Mutating a nanobody against a MarR family regulator

The target is a bacterial DNA-binding transcriptional regulator of the MarR family.

Target sequence: MSMRKMNVSSGEAWIGYSLKITQHRLRQRLEAELAGTGVSAAQNAVLLAIDENPQISNASLARAAFVTPQSMQGMLVTLERDGFITRTPHPEHGRIIMTELTDKGKAAARAGIIAAETVERRMLSGLTGDETRLLDSLLRRCADALEGE

Starting nanobody, numbered sequentially rather than by an antibody scheme: QVQLQESGGGLVQAGGSLRLSCTTSGFTSGYSWVSWFRQAPGEEREFVGEIRSSLGIERYADSVKGRFTISRDNAKNTFYLQMNSLKTEDTAVYYCARRPPGVYIATSPEYFDPWGQGTQVTVSS

A model of the two together, with the target as the first chain:
Amino acid sequence: MSMRKMNVSSGEAWIGYSLKITQHRLRQRLEAELAGTGVSAAQNAVLLAIDENPQISNASLARAAFVTPQSMQGMLVTLERDGFITRTPHPEHGRIIMTELTDKGKAAARAGIIAAETVERRMLSGLTGDETRLLDSLLRRCADALEGE
Amino acid sequence: QVQLQESGGGLVQAGGSLRLSCTTSGFTSGYSWVSWFRQAPGEEREFVGEIRSSLGIERYADSVKGRFTISRDNAKNTFYLQMNSLKTEDTAVYYCARRPPGVYIATSPEYFDPWGQGTQVTVSS
Repeated sequence: MSMRKMNVSSGEAWIGYSLKITQHRLRQRLEAELAGTGVSAAQNAVLLAIDENPQISNASLARAAFVTPQSMQGMLVTLERDGFITRTPHPEHGRIIMTELTDKGKAAARAGIIAAETVERRMLSGLTGDETRLLDSLLRRCADALEGE
Repeated sequence: QVQLQESGGGLVQAGGSLRLSCTTSGFTSGYSWVSWFRQAPGEEREFVGEIRSSLGIERYADSVKGRFTISRDNAKNTFYLQMNSLKTEDTAVYYCARRPPGVYIATSPEYFDPWGQGTQVTVSS
């Protein structure tokens, strides 16, 4: 039985593989830049979303982090246990949970922004400004096409 | 629902200073951040700068670094763009726009929504 290798005979087929490889390497580099902070890239995205809106719902967080609501619940438990966030009832609307970053959480969120800038700069280092703008435009068009009916 | 309104534009001579305001409503300004952009005639909108003071972060386009400063007044739900040492090249309509949630880096205008109406800054020589 022969193993079938990835087909690279058409631009559409190998572009999807190029996206997979690029995303994987982006993730790996970002995780490496976050080493020592105590949070993964996914957790860091959650911290940034909480910094932006302390009243953000679990559902909105899950969407922002590209995870299921169940995974988000476990992630929040872990972040609170490890001292990155606090969760308290809203003082005037008791059914609303205020989620806020601790000083440790703010430091991790800041490290995430710096790490993302570093990784972005490295990823784009071989491209001109025009090439970067075109790449962004093309990726958005591809993403839009995949939302269609 | 979420709205932004720029103000403070006007005519100023080169070398002068001007302070723009971006008043926000429909979101808690302490927990939502804006970026400043500008658009010269015939040009695309260009990132100017942003802050996230909760995280101690400031970012400015190279063309304005050292001359422009962004600050925030939580009590007034207002962000400010202080523009010093103005040049004729700074002539543009200035906008503030809400940062996309959960995005580490966004300087392309297509990622921002909503936008203010803009305020004209004209720098004469």

Every structure and binding outcome described here is a computational prediction, not a measurement.

1. The first variant puts Y31I into CDR1 of the starting nanobody, where Tyr31 rests against the target's Pro54. Predicted affinity is higher, so this becomes the template, the design on which further mutations are made. Ile31 has no steady partner, but the binder's Thr28 gains a hydrogen bond to target Gln55 and its Pro101 meets target Ile56, while its Gly102 loses a backbone bond to target Glu52. The benefit may be indirect, with the smaller side chain letting nearby loops settle differently.

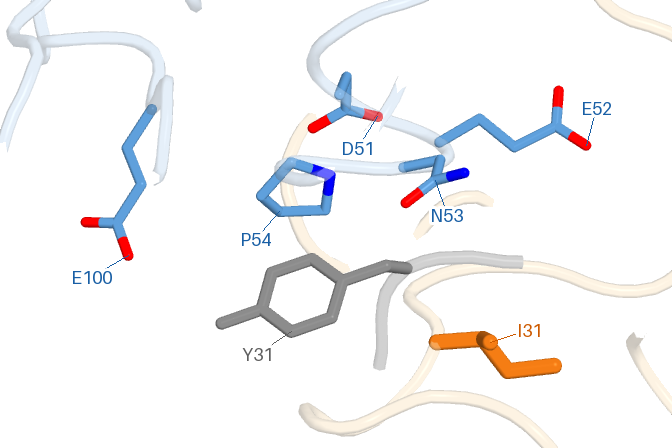
Y31I, with the old side chain in gray, the new one in orange, and target residues Asp51, Glu52, Asn53, Pro54 and Glu100 in blue. Dashes in these pictures mark polar contacts in a single prediction; the discussion ignores those that don't recur across predictions.

2. W33V and S54N replace a CDR1 tryptophan lying against target Glu52 and a CDR2 serine hydrogen-bonded to target Asp51. The pair is predicted to be beneficial, and both mutations are kept. Val33 still contacts Glu52, whereas Asn54 only grazes the target. The binder's Ser32 and Gly102 regain backbone hydrogen bonds to Glu52, which suggests that less bulk at position 33 lets the main chain approach, although neither mutation is tested alone.

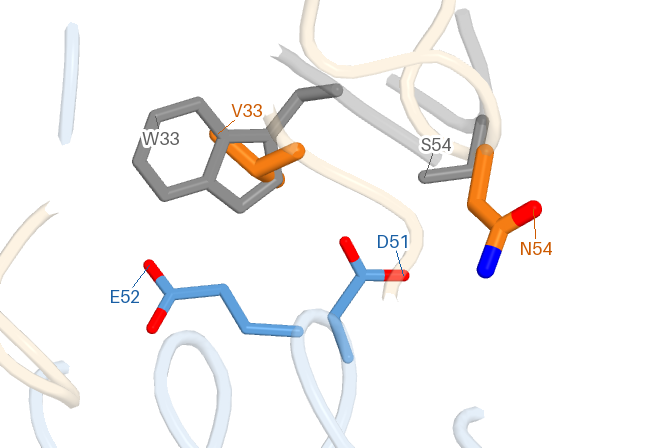
W33V and S54N beside target Asp51 and Glu52.

3. T28L alters a threonine with no stable contact in this template, and E110D shortens a CDR3 glutamate that leans on target Arg140. Predicted affinity is essentially unchanged, and the template stays. Leu28 finds no partner, while Asp110 forms a salt bridge with Arg140. That gain may be offset by contacts lost at the binder's Gly102 and Tyr104, or either acid may simply suit the neighboring arginine.

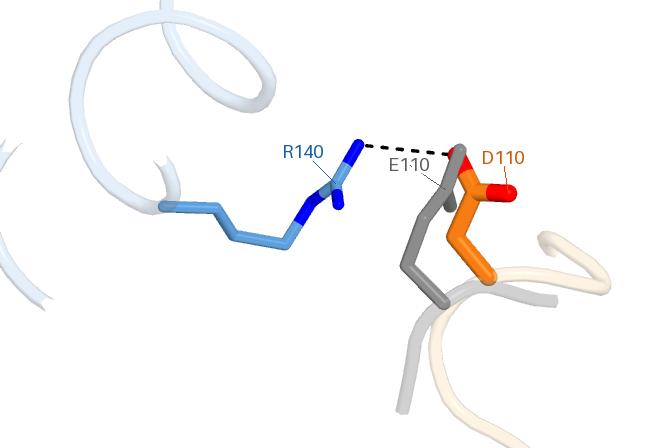
E110D with target Arg140.

4. I31V and V33I exchange two CDR1 side chains near target Glu52, which Ile31 brushes and Val33 contacts more fully. The exchange is predicted to be deleterious and is dropped. The new residues make the same contacts as the old ones, so the contacts do not explain the loss.

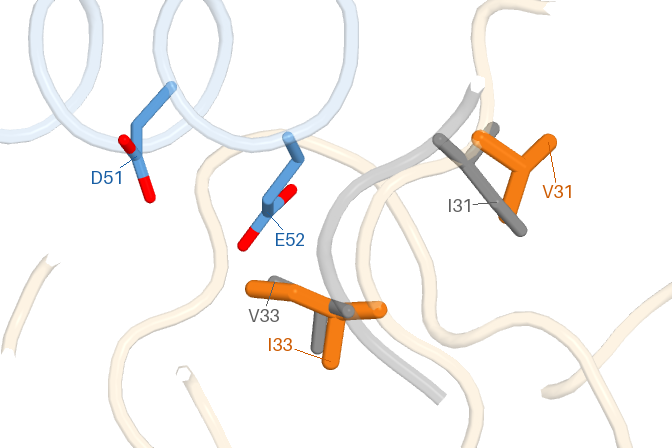
I31V and V33I near target Asp51 and Glu52.

5. N54Y places an aromatic ring where the binder's Asn54 lightly touches target Asp51, Lys106 and Arg110. Predicted affinity is lower, so asparagine remains. Tyr54 engages those residues no more closely, and in CDR3, Gly102 loses its bond to target Glu52 while Tyr104 parts from target Asn44. The ring seems to add nothing locally while disturbing the fit elsewhere.

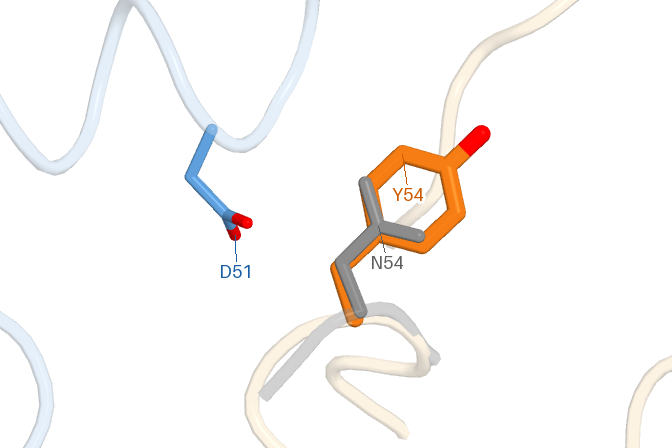
N54Y next to target Asp51.

6. S32R changes a CDR1 serine that hydrogen-bonds to the backbone of target Asp51 and pairs, main chain to main chain, with target Glu52. This mutation is predicted to be neutral and is not carried forward. Arg32 preserves the main-chain pairing, reaches target Pro54 and forms a salt bridge with target Glu100. However, the serine's bond to Asp51 goes, as do the contacts of binder Tyr104 with target Leu30 and Asn44, so gains and losses plausibly cancel.

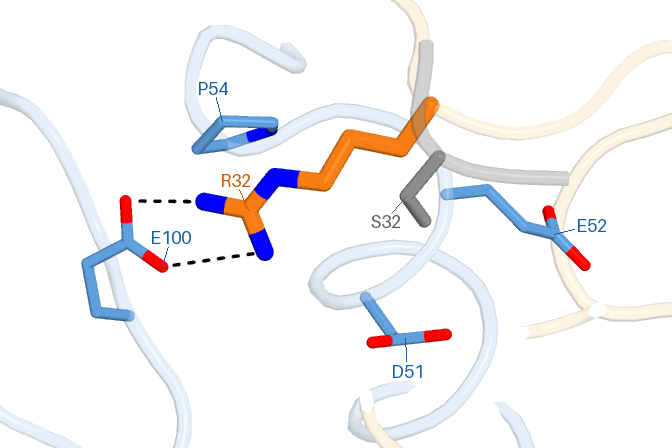
S32R among target Asp51, Glu52, Pro54 and Glu100.

7. Y104R replaces the CDR3 tyrosine that nestles among target Leu30, Asn44, Leu48, Gly112 and Ala116, with hydrogen bonds to Asn44 and the backbone of target Ala41. There is little change in predicted affinity, and the template keeps its tyrosine. Arg104 reproduces the hydrogen bonds and still lies against Leu48 and Ala116. Its long aliphatic stem and polar tip can apparently stand in for the ring and hydroxyl.

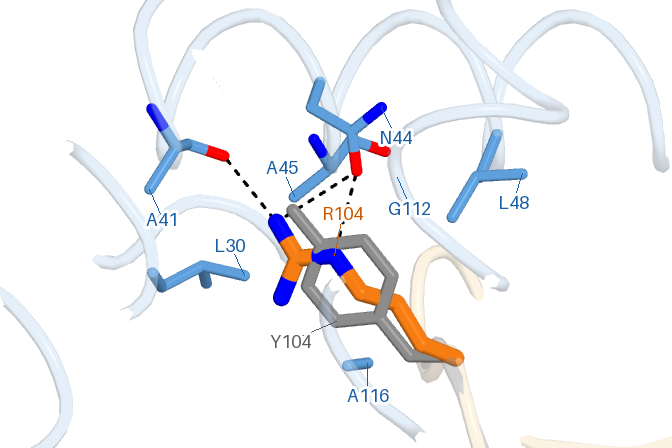
Y104R surrounded by target Leu30, Ala41, Asn44, Ala45, Leu48, Gly112 and Ala116.

8. R98N removes a positive charge at the base of CDR3, where Arg98 makes only glancing contact with target Asn53. The variant is predicted to be neutral, leaving the template as it is. Asn98 has no lasting contact, although the binder's Phe27 and Thr28 pick up interactions with the target loop around Gln55. In this template, Arg98 appears to contribute little directly.

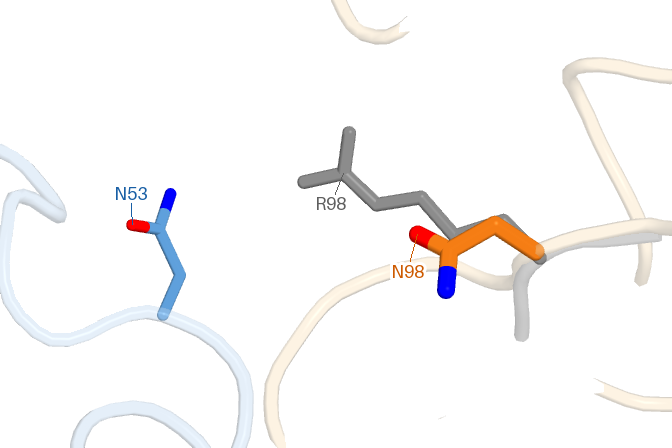
R98N with target Asn53.

9. R99N and G102Y both change CDR3 residues that meet target Glu52, Arg99 through packing and Gly102 through a backbone hydrogen bond. Predicted affinity is much lower, and neither is kept. Asn99 loses touch with the target, Tyr102 only skims target Glu52 and Ala64, and the binder's Ser32 loses its main-chain pairing. The network around Glu52 seems to unravel, but either mutation could be responsible.

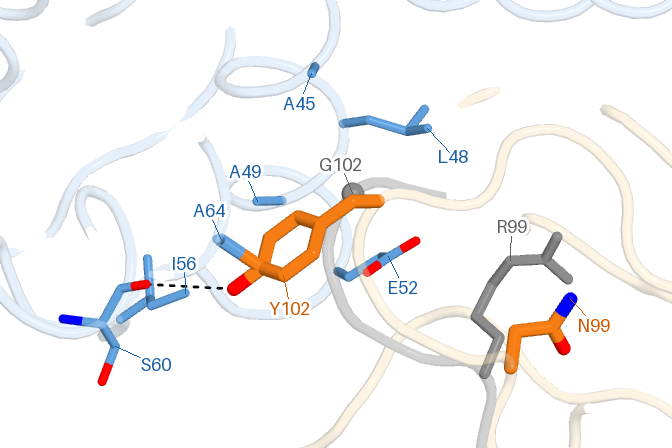
R99N and G102Y with target residues including Leu48, Glu52, Ile56, Ser60 and Ala64.

10. S29A changes a CDR1 serine without a steady partner, while G102E replaces the glycine whose backbone bonds to target Glu52. Together they are predicted to be beneficial and give the new template. Glu102 lies against target Ser60 and Arg63, forming a salt bridge with the latter, and Ala29 just reaches target Pro54 and Met98. The binder's Phe27 also gains contact with target Gln55, although Ser32 loses its main-chain pairing. The charge pair is a tempting explanation, but the gain could equally come from CDR1.

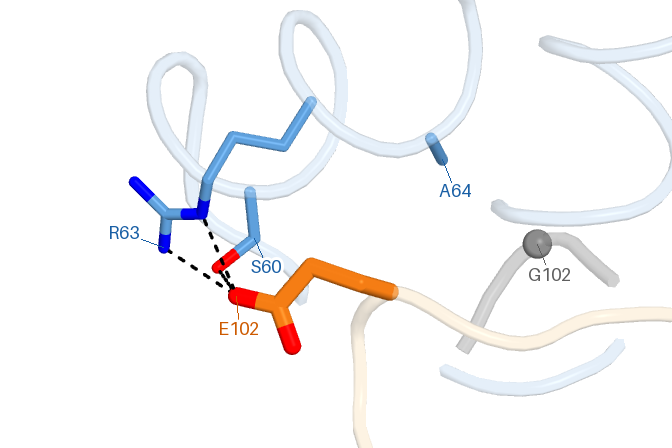
G102E with target Ser60, Arg63 and Ala64, the old binder laid onto the new pose.

11. V33W restores tryptophan where the binder's Val33 sits against target Asp51 and Glu52, and P100L replaces a CDR3 proline with no regular target contact. This variant is predicted to be strongly deleterious and is set aside. Trp33 contacts Glu52 and hydrogen-bonds to its backbone, yet binder Arg99 no longer lies against that glutamate and binder Phe27 leaves target Gln55. Crowding by the indole would fit variant 2, though losing the proline's restraint on CDR3 may matter too.

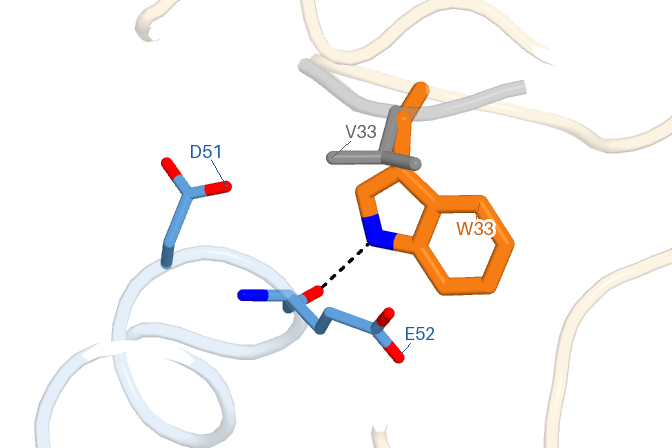
V33W beside target Asp51 and Glu52.

12. E110W and Y111Q alter the CDR3 residues resting on target Arg140, with which Glu110 now also forms a salt bridge. Predicted affinity stays about level, so the template is retained. The pose shifts, with Trp110 covering target Asp136, Leu139 and Arg140 and hydrogen-bonding to Asp136, which Gln111 scarcely reaches. CDR1 gains backbone bonds to target Gln55, while binder Arg52 loses its salt bridges to target Asp51 and Glu52. It looks like a trade between comparable sets of interactions.

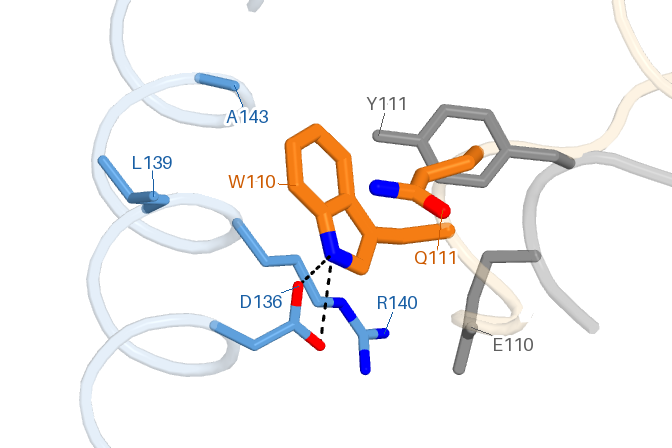
E110W and Y111Q with target Asp136, Leu139, Arg140 and Ala143.

13. R99A truncates an arginine that is salt-bridged to target Glu52 in this template, and Y104W enlarges the tyrosine lying among target Ala45, Leu48, Ala49 and Ala64. The result is a far lower predicted affinity, and both mutations are discarded. Ala99 makes no consistent contact, and Trp104 retains only Ala45 and Leu48. Loss of Arg99 is shared with variant 9, making it a reasonable suspect, but a poor fit for the larger ring cannot be excluded.

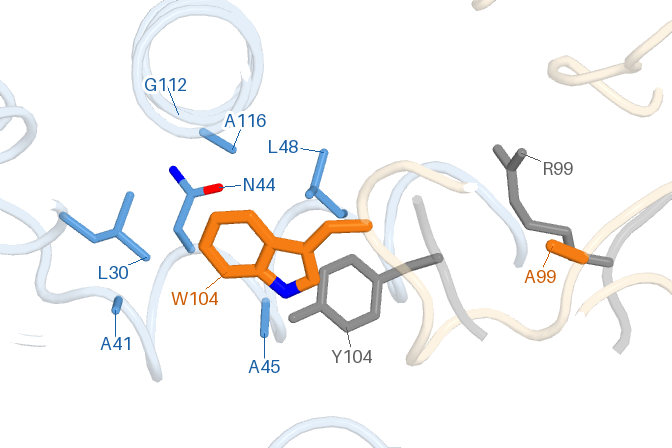
R99A and Y104W with target residues including Leu30, Asn44, Ala45, Leu48 and Ala116.

14. E102G reverts the glutamate that contacts target Ser60 and Arg63, while A106G trims a CDR3 alanine with no stable partner. Predicted affinity is higher, and the template takes both. Gly102 merely brushes target Ala64, and Gly106 has no steady contact. In CDR1, however, Thr28 and Ala29 gain backbone hydrogen bonds to target Gln55, and Thr28 meets target His93. A more flexible CDR3 may let CDR1 seat better. The salt bridges made by binder Glu102 and Arg52 disappear, so they seem dispensable here.

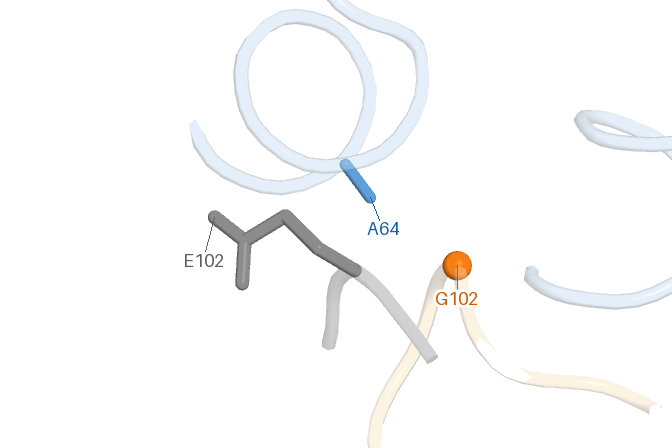
E102G near target Ala64, with the old binder superimposed on the new pose.

15. R98I and R99N remove adjacent CDR3 arginines, of which Arg98 now forms the salt bridge to target Glu52 while Arg99 only grazes it. The combination is predicted to be deleterious, so the arginines stay. Ile98 makes no steady contact, and Asn99 remains marginal. The binder's Arg52 takes up a bridge to Glu52, but its Phe27 and Thr28 lose their hold on target Gln55. Since R98N alone is predicted to be neutral with Arg99 present, the site may need a positive charge from at least one of these positions.

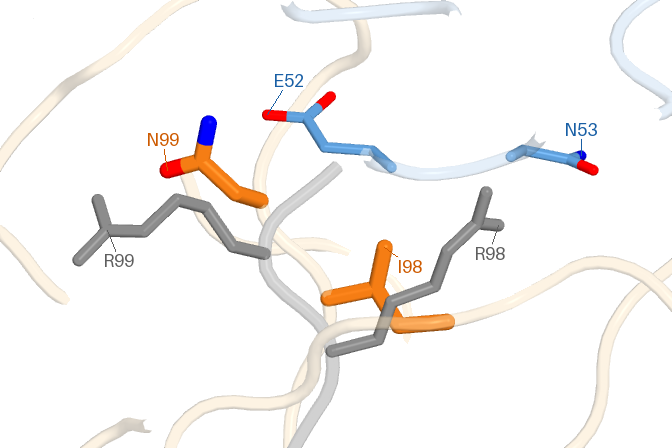
R98I and R99N with target Glu52 and Asn53.

16. V33D introduces a carboxylate where the binder's Val33 lies against target Glu52. Predicted affinity is much lower, and valine is retained. Asp33 has no stable contact, the pose shifts, and the binder's Phe27 and Thr28 lose interactions with the target's Asn53 to Gln55 loop. Repulsion from the acidic target pair Asp51 and Glu52, together with the loss of nonpolar packing, is the likely cause.

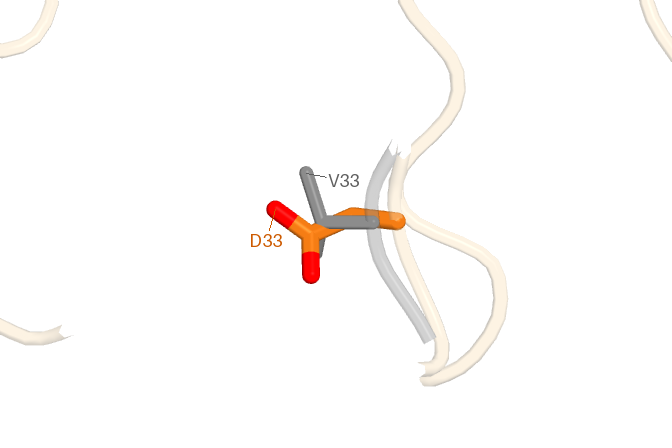
V33D with the old binder laid onto the new pose and no target residue near enough to be drawn.

The best design overall is variant 14, which differs from the start by S29A, Y31I, W33V, S54N and A106G. Its predicted affinity is much higher than that of the starting nanobody, and its interface is modelled with confidence.

Final sequence: QVQLQESGGGLVQAGGSLRLSCTTSGFTAGISVVSWFRQAPGEEREFVGEIRSNLGIERYADSVKGRFTISRDNAKNTFYLQMNSLKTEDTAVYYCARRPPGVYIGTSPEYFDPWGQGTQVTVSS

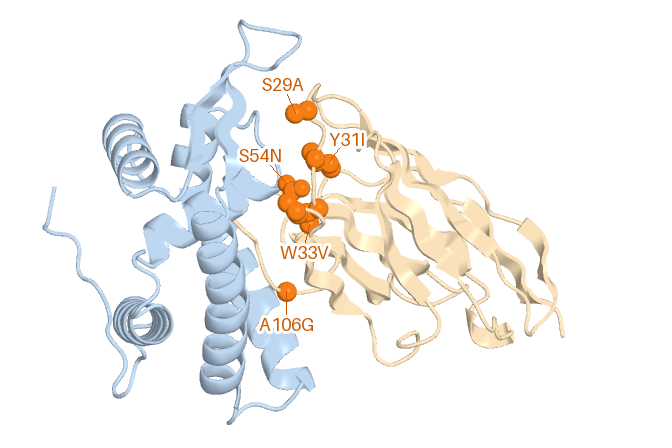
The whole final complex, with the target in pale blue, the binder in pale orange and side chains that differ from the start as orange spheres.

The predictions favor a binder that fits closely around target Glu52 and the loop after it. In CDR1, that means Phe27 against target Asn53 and Gln55, backbone bonds from Thr28 and Ala29 to Gln55, and Ile31, Ser32 and Val33 gathered around Glu52. Isoleucine is preferred to tyrosine at binder position 31, and a compact nonpolar residue appears to suit position 33. An arginine at binder position 98 or 99 supplies the countercharge, while position 54 does better with asparagine than with tyrosine.

Along the target's helices, the favored design sets the hydrophobic Leu55, Ile57 and Ile105 against the stretch from target Lys106 to Glu120. It pairs binder Arg59 with target Glu117, binder Glu110 with target Arg140, and binder Tyr111 with target Asp136. Of these binder positions, only 110 and 111 are varied, and they tolerate the changes tried. Position 104 accepts a long side chain with a hydrogen-bonding tip, either tyrosine or arginine, and glycines at 102 and 106 are favored as a pair.

The clearest things to avoid, according to the predictions, are an acid at binder position 33 and tyrosine at 54. Enlarging Val33 or removing Arg99 also accompanies lower predicted affinity each time, though always alongside another mutation. An added salt bridge is no guarantee of a predicted gain, so judge each mutation by what happens across the whole interface.